Q: The target is CENP-V/GFA domain-containing protein, with this sequence: MVTGDCLCGVVRFEIDGPIRNIVYCHCSQCRKAQGSAFATNGIVRASGFRITAGEDALTGYESTSGQTKFFCKICGSPILSKSESRPDDVRVRLGTIDSDIEERPVAHIFATSKANWEEICGDLPQYEGYEPGRNER

The starting minibinder is: GIELEELSFAPSVSEAEAEFMREEARKLLEKLLSGEAKYDGEDVIYLTFQGREFYANVDADQLTVFFYDDKSQEHVYSVKVKENQ

In silico complex, binder last:
Amino acid sequence: MVTGDCLCGVVRFEIDGPIRNIVYCHCSQCRKAQGSAFATNGIVRASGFRITAGEDALTGYESTSGQTKFFCKICGSPILSKSESRPDDVRVRLGTIDSDIEERPVAHIFATSKANWEEICGDLPQYEGYEPGRNER
Amino acid sequence: GIELEELSFAPSVSEAEAEFMREEARKLLEKLLSGEAKYDGEDVIYLTFQGREFYANVDADQLTVFFYDDKSQEHVYSVKVKENQ
Repeated sequence: MVTGDCLCGVVRFEIDGPIRNIVYCHCSQCRKAQGSAFATNGIVRASGFRITAGEDALTGYESTSGQTKFFCKICGSPILSKSESRPDDVRVRLGTIDSDIEERPVAHIFATSKANWEEICGDLPQYEGYEPGRNER
Repeated sequence: GIELEELSFAPSVSEAEAEFMREEARKLLEKLLSGEAKYDGEDVIYLTFQGREFYANVDADQLTVFFYDDKSQEHVYSVKVKENQ
């Protein structure tokens, strides 16, 4: 079982099950949501993700088409996002995970939208859009 | 309407499928440019044409729409707003 929390510790969560399709997303909206050069997100079954404390401090920003990004209203830490089009999955912000995990990032996505001051290094594939297999069952 | 430039298409995409995807991309991009919609890399739009299922997402930074075959998960088509409009 994997655990995590926000910066102030009020919002806490558990993950039971695999973390799939860990990616570095370089689109400008992910950069703004994280306040960083990219977001690191993993896909988890919604049934395996549970807020264990501080649910009343978890608040959301809804974008177009039913996507909501949840964060702690006290400290601002981004925690997860949900999409109405994929209700059985959530996307967790890996930076809030406290446990060591075996899963590893598989790709950079939206790589042509990276900030002009960043250089992507390493061997991972870079995609203009999504990585292969993103929406597999 | 806005003019579009095709960036790529898979050999399995028929002319009719390409026209369908191009017109759906036009609708998405018009909503983006008008401010009616805001998309990010986690937004997915599901589409069906003649029994073939696709999903799409919009890169708002590059004004580009990417299309994927939902069964194979492969990227099959992409189109962007023409520069010099």

A: The structures and effects on binding that follow are a prediction model's presumably reasonable guesses, not measurements.

Q: The first round makes D59A, in the binder's third strand. How does it fare?

A: It is expected to reduce affinity, so the starting design stays. D59 rests against target F110 and hydrogen-bonds to target S113. Alanine cannot make that bond, which may explain the loss, though the variant's placement is too uncertain to describe its contacts.

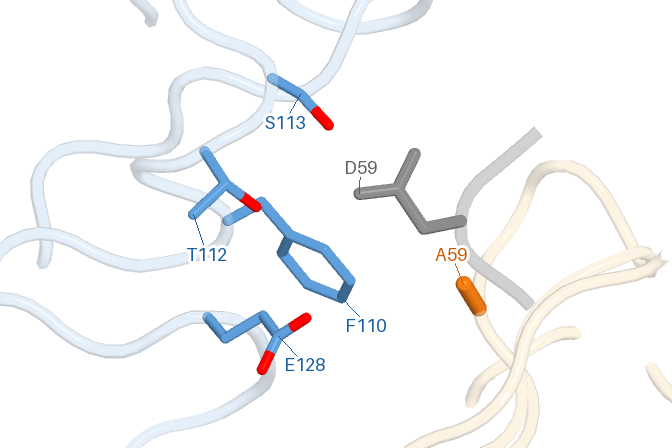
D59A, with the old side chain gray, the new one orange, and target F110, T112, S113 and E128 blue. The close-ups each come from a single predicted structure, whose polar contacts are dashed; some don't hold up in repeat predictions, and the text doesn't count them.

Q: What about V44E, in a binder loop?

A: It is a predicted gain and becomes the best design so far. Valine only touches target Y130. Glutamate keeps that contact, hydrogen-bonds to target Y130 and N135, and forms a salt bridge with target R86, as binder D70 now does too. An acid probably suits this positively charged patch.

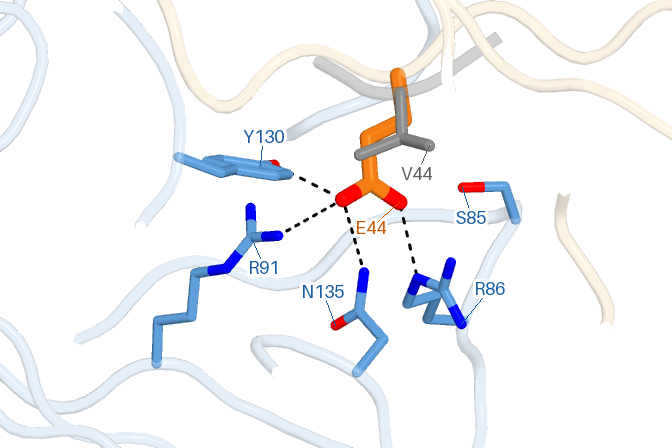
V44E beside target S85, R86, R91, Y130 and N135.

Q: With E44 in place, what does the loop change A37S do?

A: Predicted affinity hardly moves, so A37 stays. Both residues lie against target T64, and the added hydroxyl finds no hydrogen-bond partner on the target.

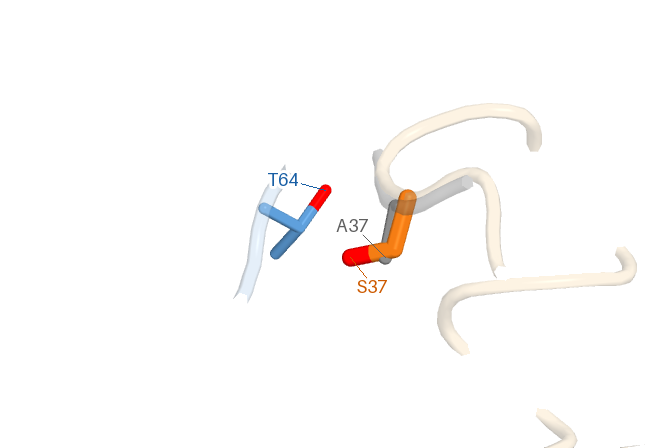
A37S next to target T64.

Q: And D40K, further along that loop?

A: That is a large predicted loss, and it is dropped. D40 nestles against target Q29 and C30, hydrogen-bonds to Q67 and forms a salt bridge with K69. The lysine variant cannot be placed reliably, but reversing the charge plausibly turns attraction to target K69 into repulsion.

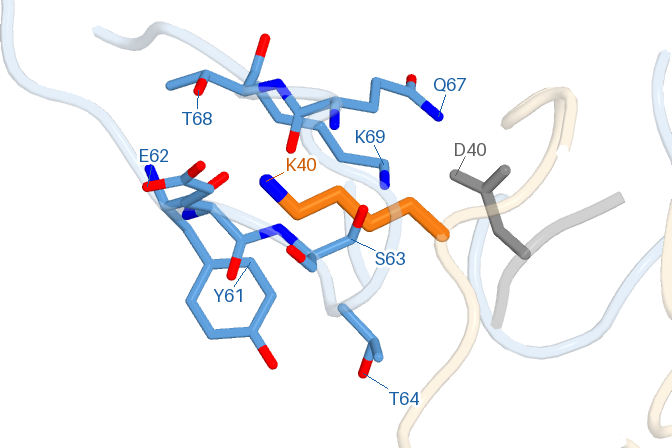
D40K laid onto the earlier design's pose, with nearby target residues including S63, T64, Q67 and K69.

Q: How does D61S, in another binder loop, compare?

A: It comes out level in the prediction and is not kept. Aspartate hydrogen-bonds to target S28 and S113, while serine holds only S113. The S28 contacts may be dispensable, or offset by shifts elsewhere, such as binder D43 bonding to target T64.

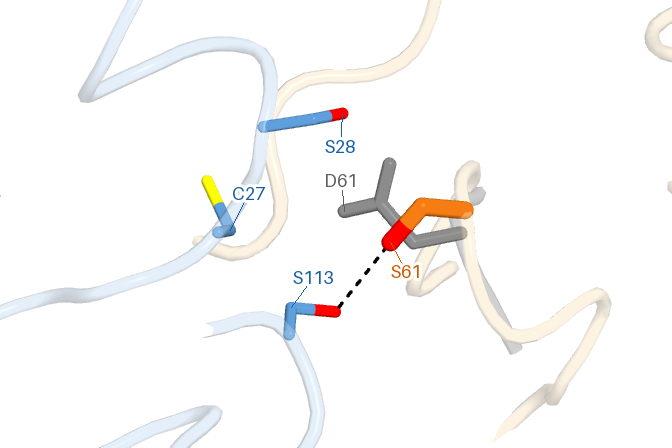
D61S with target C27, S28 and S113.

Q: Back in the earlier loop, what happens with D43N?

A: No real difference in affinity is expected, so D43 remains. Aspartate hydrogen-bonds to target S63, S65 and Q67, whereas asparagine simply leans on T64 and Q67. New bonds nearby, including binder D40 to target S63, may compensate.

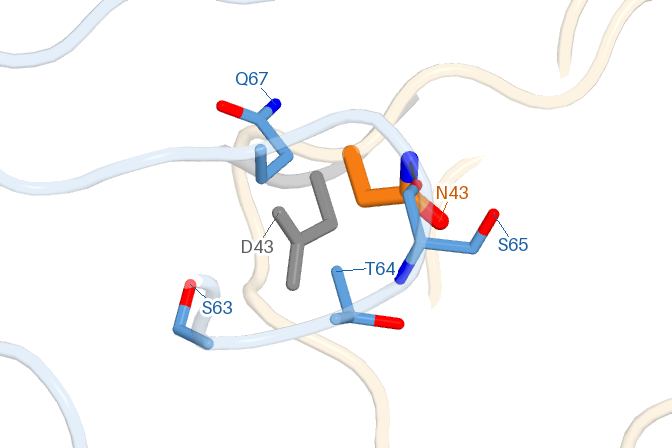
D43N among target S63, T64, S65 and Q67.

Q: And D43S, at the same position?

A: This change is expected to enhance affinity, and it joins V44E in the best design so far. Serine trades aspartate's contacts for a hydrogen bond and close contact with target T64. Since neutral asparagine makes no difference, losing the charge seems insufficient; a smaller polar group may fit this edge of the target better.

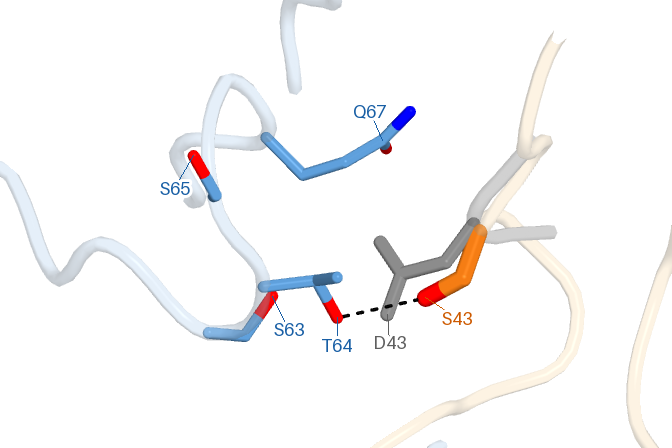
D43S among target S63, T64, S65 and Q67.

Q: What does K38I, in the same loop, do to that design?

A: The prediction is a tie, and K38 stays. Either residue hydrogen-bonds to target T64 through its backbone, which probably makes the side chain unimportant.

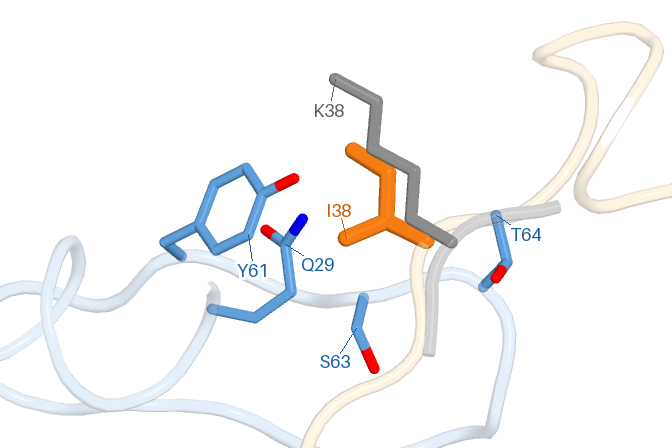
K38I near target Q29, Y61, S63 and T64.

Q: How about F66Y, in the binder's fourth strand?

A: It comes out behind in the prediction and is set aside. Both rings lie against target E128 and G129, and the new hydroxyl makes no bond to the target. Binder S43 loses its bond to target T64, but other bonds appear, so the contacts offer no clear explanation.

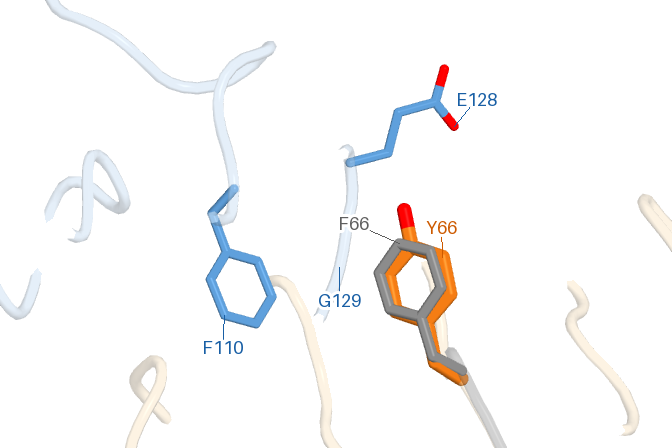
F66Y with target F110, E128 and G129.

Q: What comes of the loop change Q73Y?

A: The variant is expected to be a weaker binder, so Q73 is retained. Tyrosine touches target N135 and E136 just as glutamine does. Elsewhere, binder D40 loses contact with target C30, and binder E42 its backbone bond to target R91. The bulky ring may shift the binder, though some contacts are also gained.

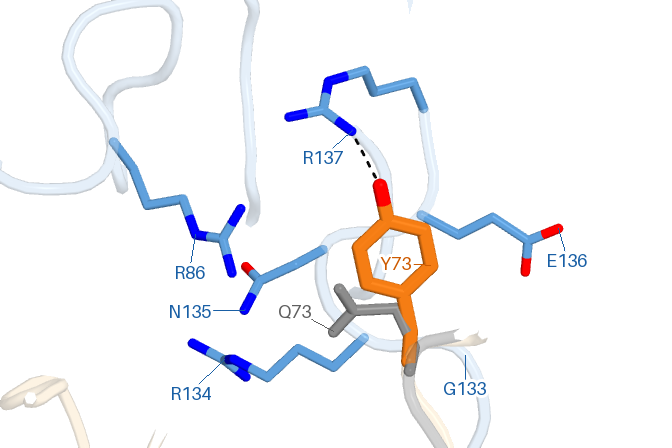
Q73Y alongside target R86 and G133 through R137.

Q: This round makes N57G, in the third strand. What is the result?

A: It is a large predicted gain, giving a new best design so far. Asparagine presses against target F110 and Y130, while glycine only grazes Y130. Binder G41 and E44 gain contacts with target R134, although E44 gives up its hydrogen bonds to target Y130 and N135. Binder S43 switches its bond from target T64 to Q67. Removing the side chain may relieve crowding and let the loop settle differently.

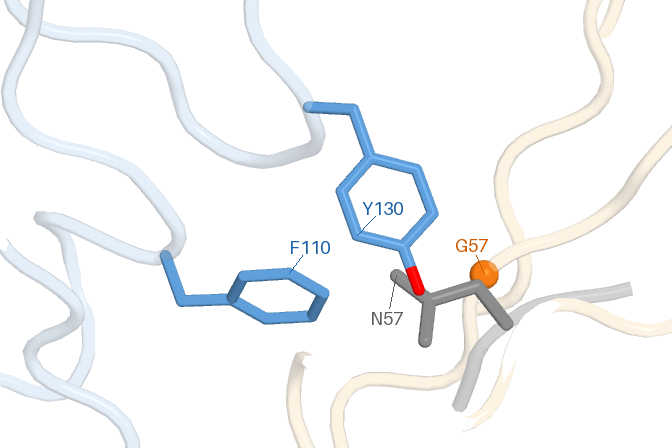
N57G facing target F110 and Y130.

Q: With G57 carried forward, how does F66H do?

A: Expected affinity is about the same, and F66 stays. Histidine covers target E128 and G129 as phenylalanine does. A polar ring thus seems acceptable, hinting that tyrosine's extra length was its drawback, though that was in an earlier design.

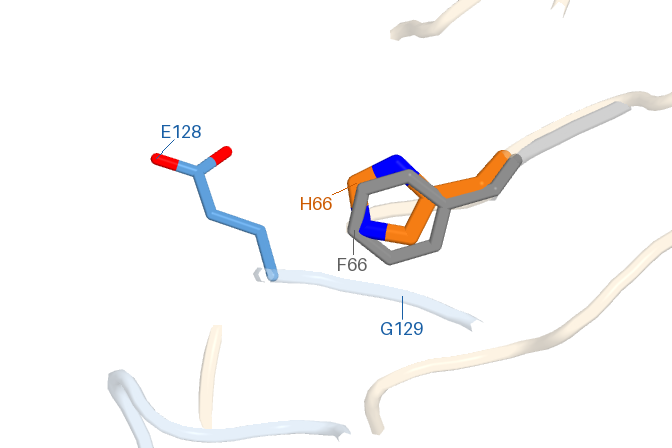
F66H against target E128 and G129.

Q: What about G41A, between the binder's D40 and E42?

A: The prediction shows neither gain nor loss, so glycine remains. Alanine preserves the backbone bonds to target Y130 and R134 and adds contact with F110, while binder E44 stops leaning on target R134. There appears to be room for a methyl group, but little reward.

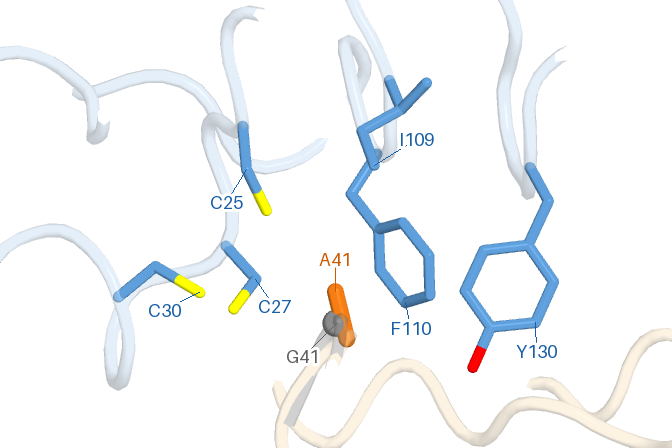
G41A surrounded by target C25, C27, C30, I109, F110 and Y130.

Q: Returning to binder position 38, what does K38S give?

A: Predicted affinity holds steady, and the change is left out. The backbone bond to target T64 survives, as it does with isoleucine. Binder E42 loses its salt bridge to target K69, and binder S43 its bond to target Q67, at no evident cost.

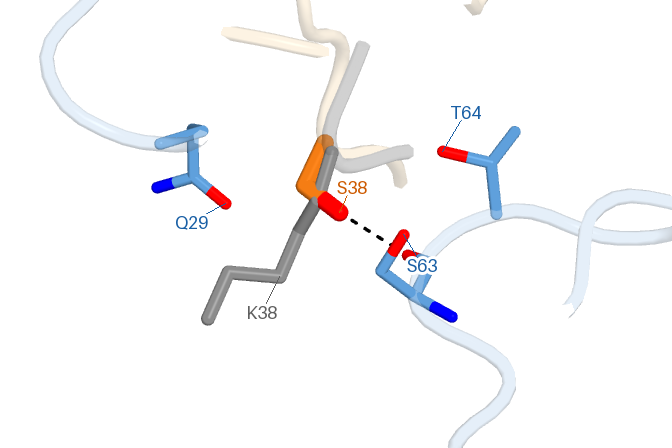
K38S near target Q29, S63 and T64.

Q: And E83K, near the binder's C-terminus?

A: It is expected to bind about equally well, so E83 stays. Neither residue makes lasting contact with the target, which is probably why this charge reversal is tolerated.

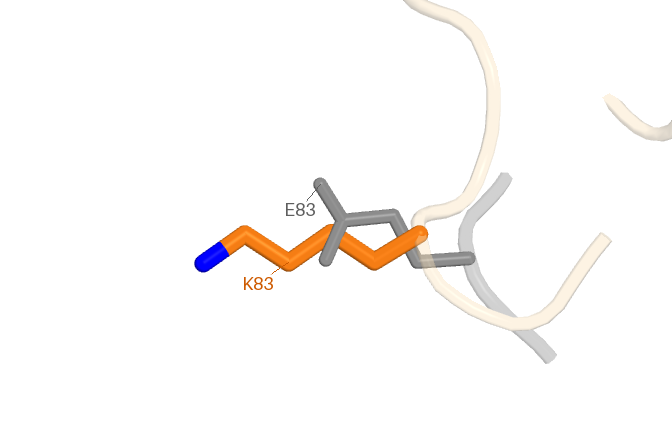
E83K, with no target residue close enough to be drawn.

Q: What happens with E44P, back in the loop?

A: Proline is expected to reduce affinity, and E44 is kept. Glutamate here forms salt bridges with target R86, R91 and R134, plus a backbone bond to S85. Proline still touches target Y130 and makes a backbone bond to Q67, but offers the arginines no charge. Uncharged valine also trails glutamate, which points to charge, though proline's rigidity may contribute.

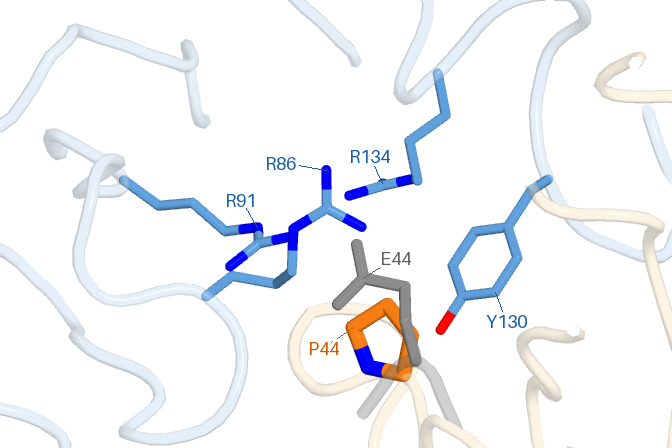
E44P with target R86, R91, Y130 and R134.

Q: Which design is best overall?

A: The one carrying D43S, V44E and N57G. It comes out far ahead of the start in the prediction, with a confidently modelled interface.

Its sequence is: GIELEELSFAPSVSEAEAEFMREEARKLLEKLLSGEAKYDGESEIYLTFQGREFYAGVDADQLTVFFYDDKSQEHVYSVKVKENQ

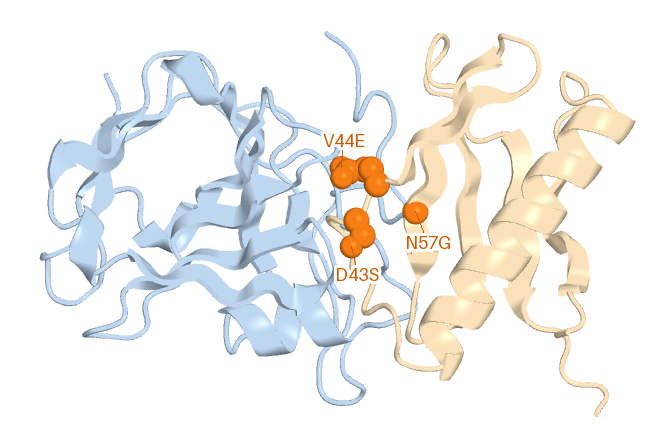
The whole final complex, with the target pale blue, the binder pale orange and side chains that differ from the start as orange spheres.

Q: So what does this target want from a binder?

A: The predictions favor an acidic loop facing its basic residues. Binder D40 pairs with target K69, binder E42 with target K69 and R93, and binder E44 with target R86, R91 and R134. Variants support the acids at 40 and 44, while the case for E42 rests on contacts alone.

They also favor small residues at two binder positions: serine at 43, near target T64 and Q67, and glycine at 57, opposite target F110 and Y130. Aspartate is preferred over alanine at 59, where it bonds to target S113. Binder Y46, Y55 and Y68, never varied, supply aromatic contact around target R86, Y130 and N135, and either phenylalanine or histidine serves at 66.

In the binder, the predictions argue against lysine at 40, valine or proline at 44, alanine at 59, and tyrosine at 66 or 73. Positions 37, 38, 41, 61 and 83 tolerate the changes tried, with little expected effect on affinity.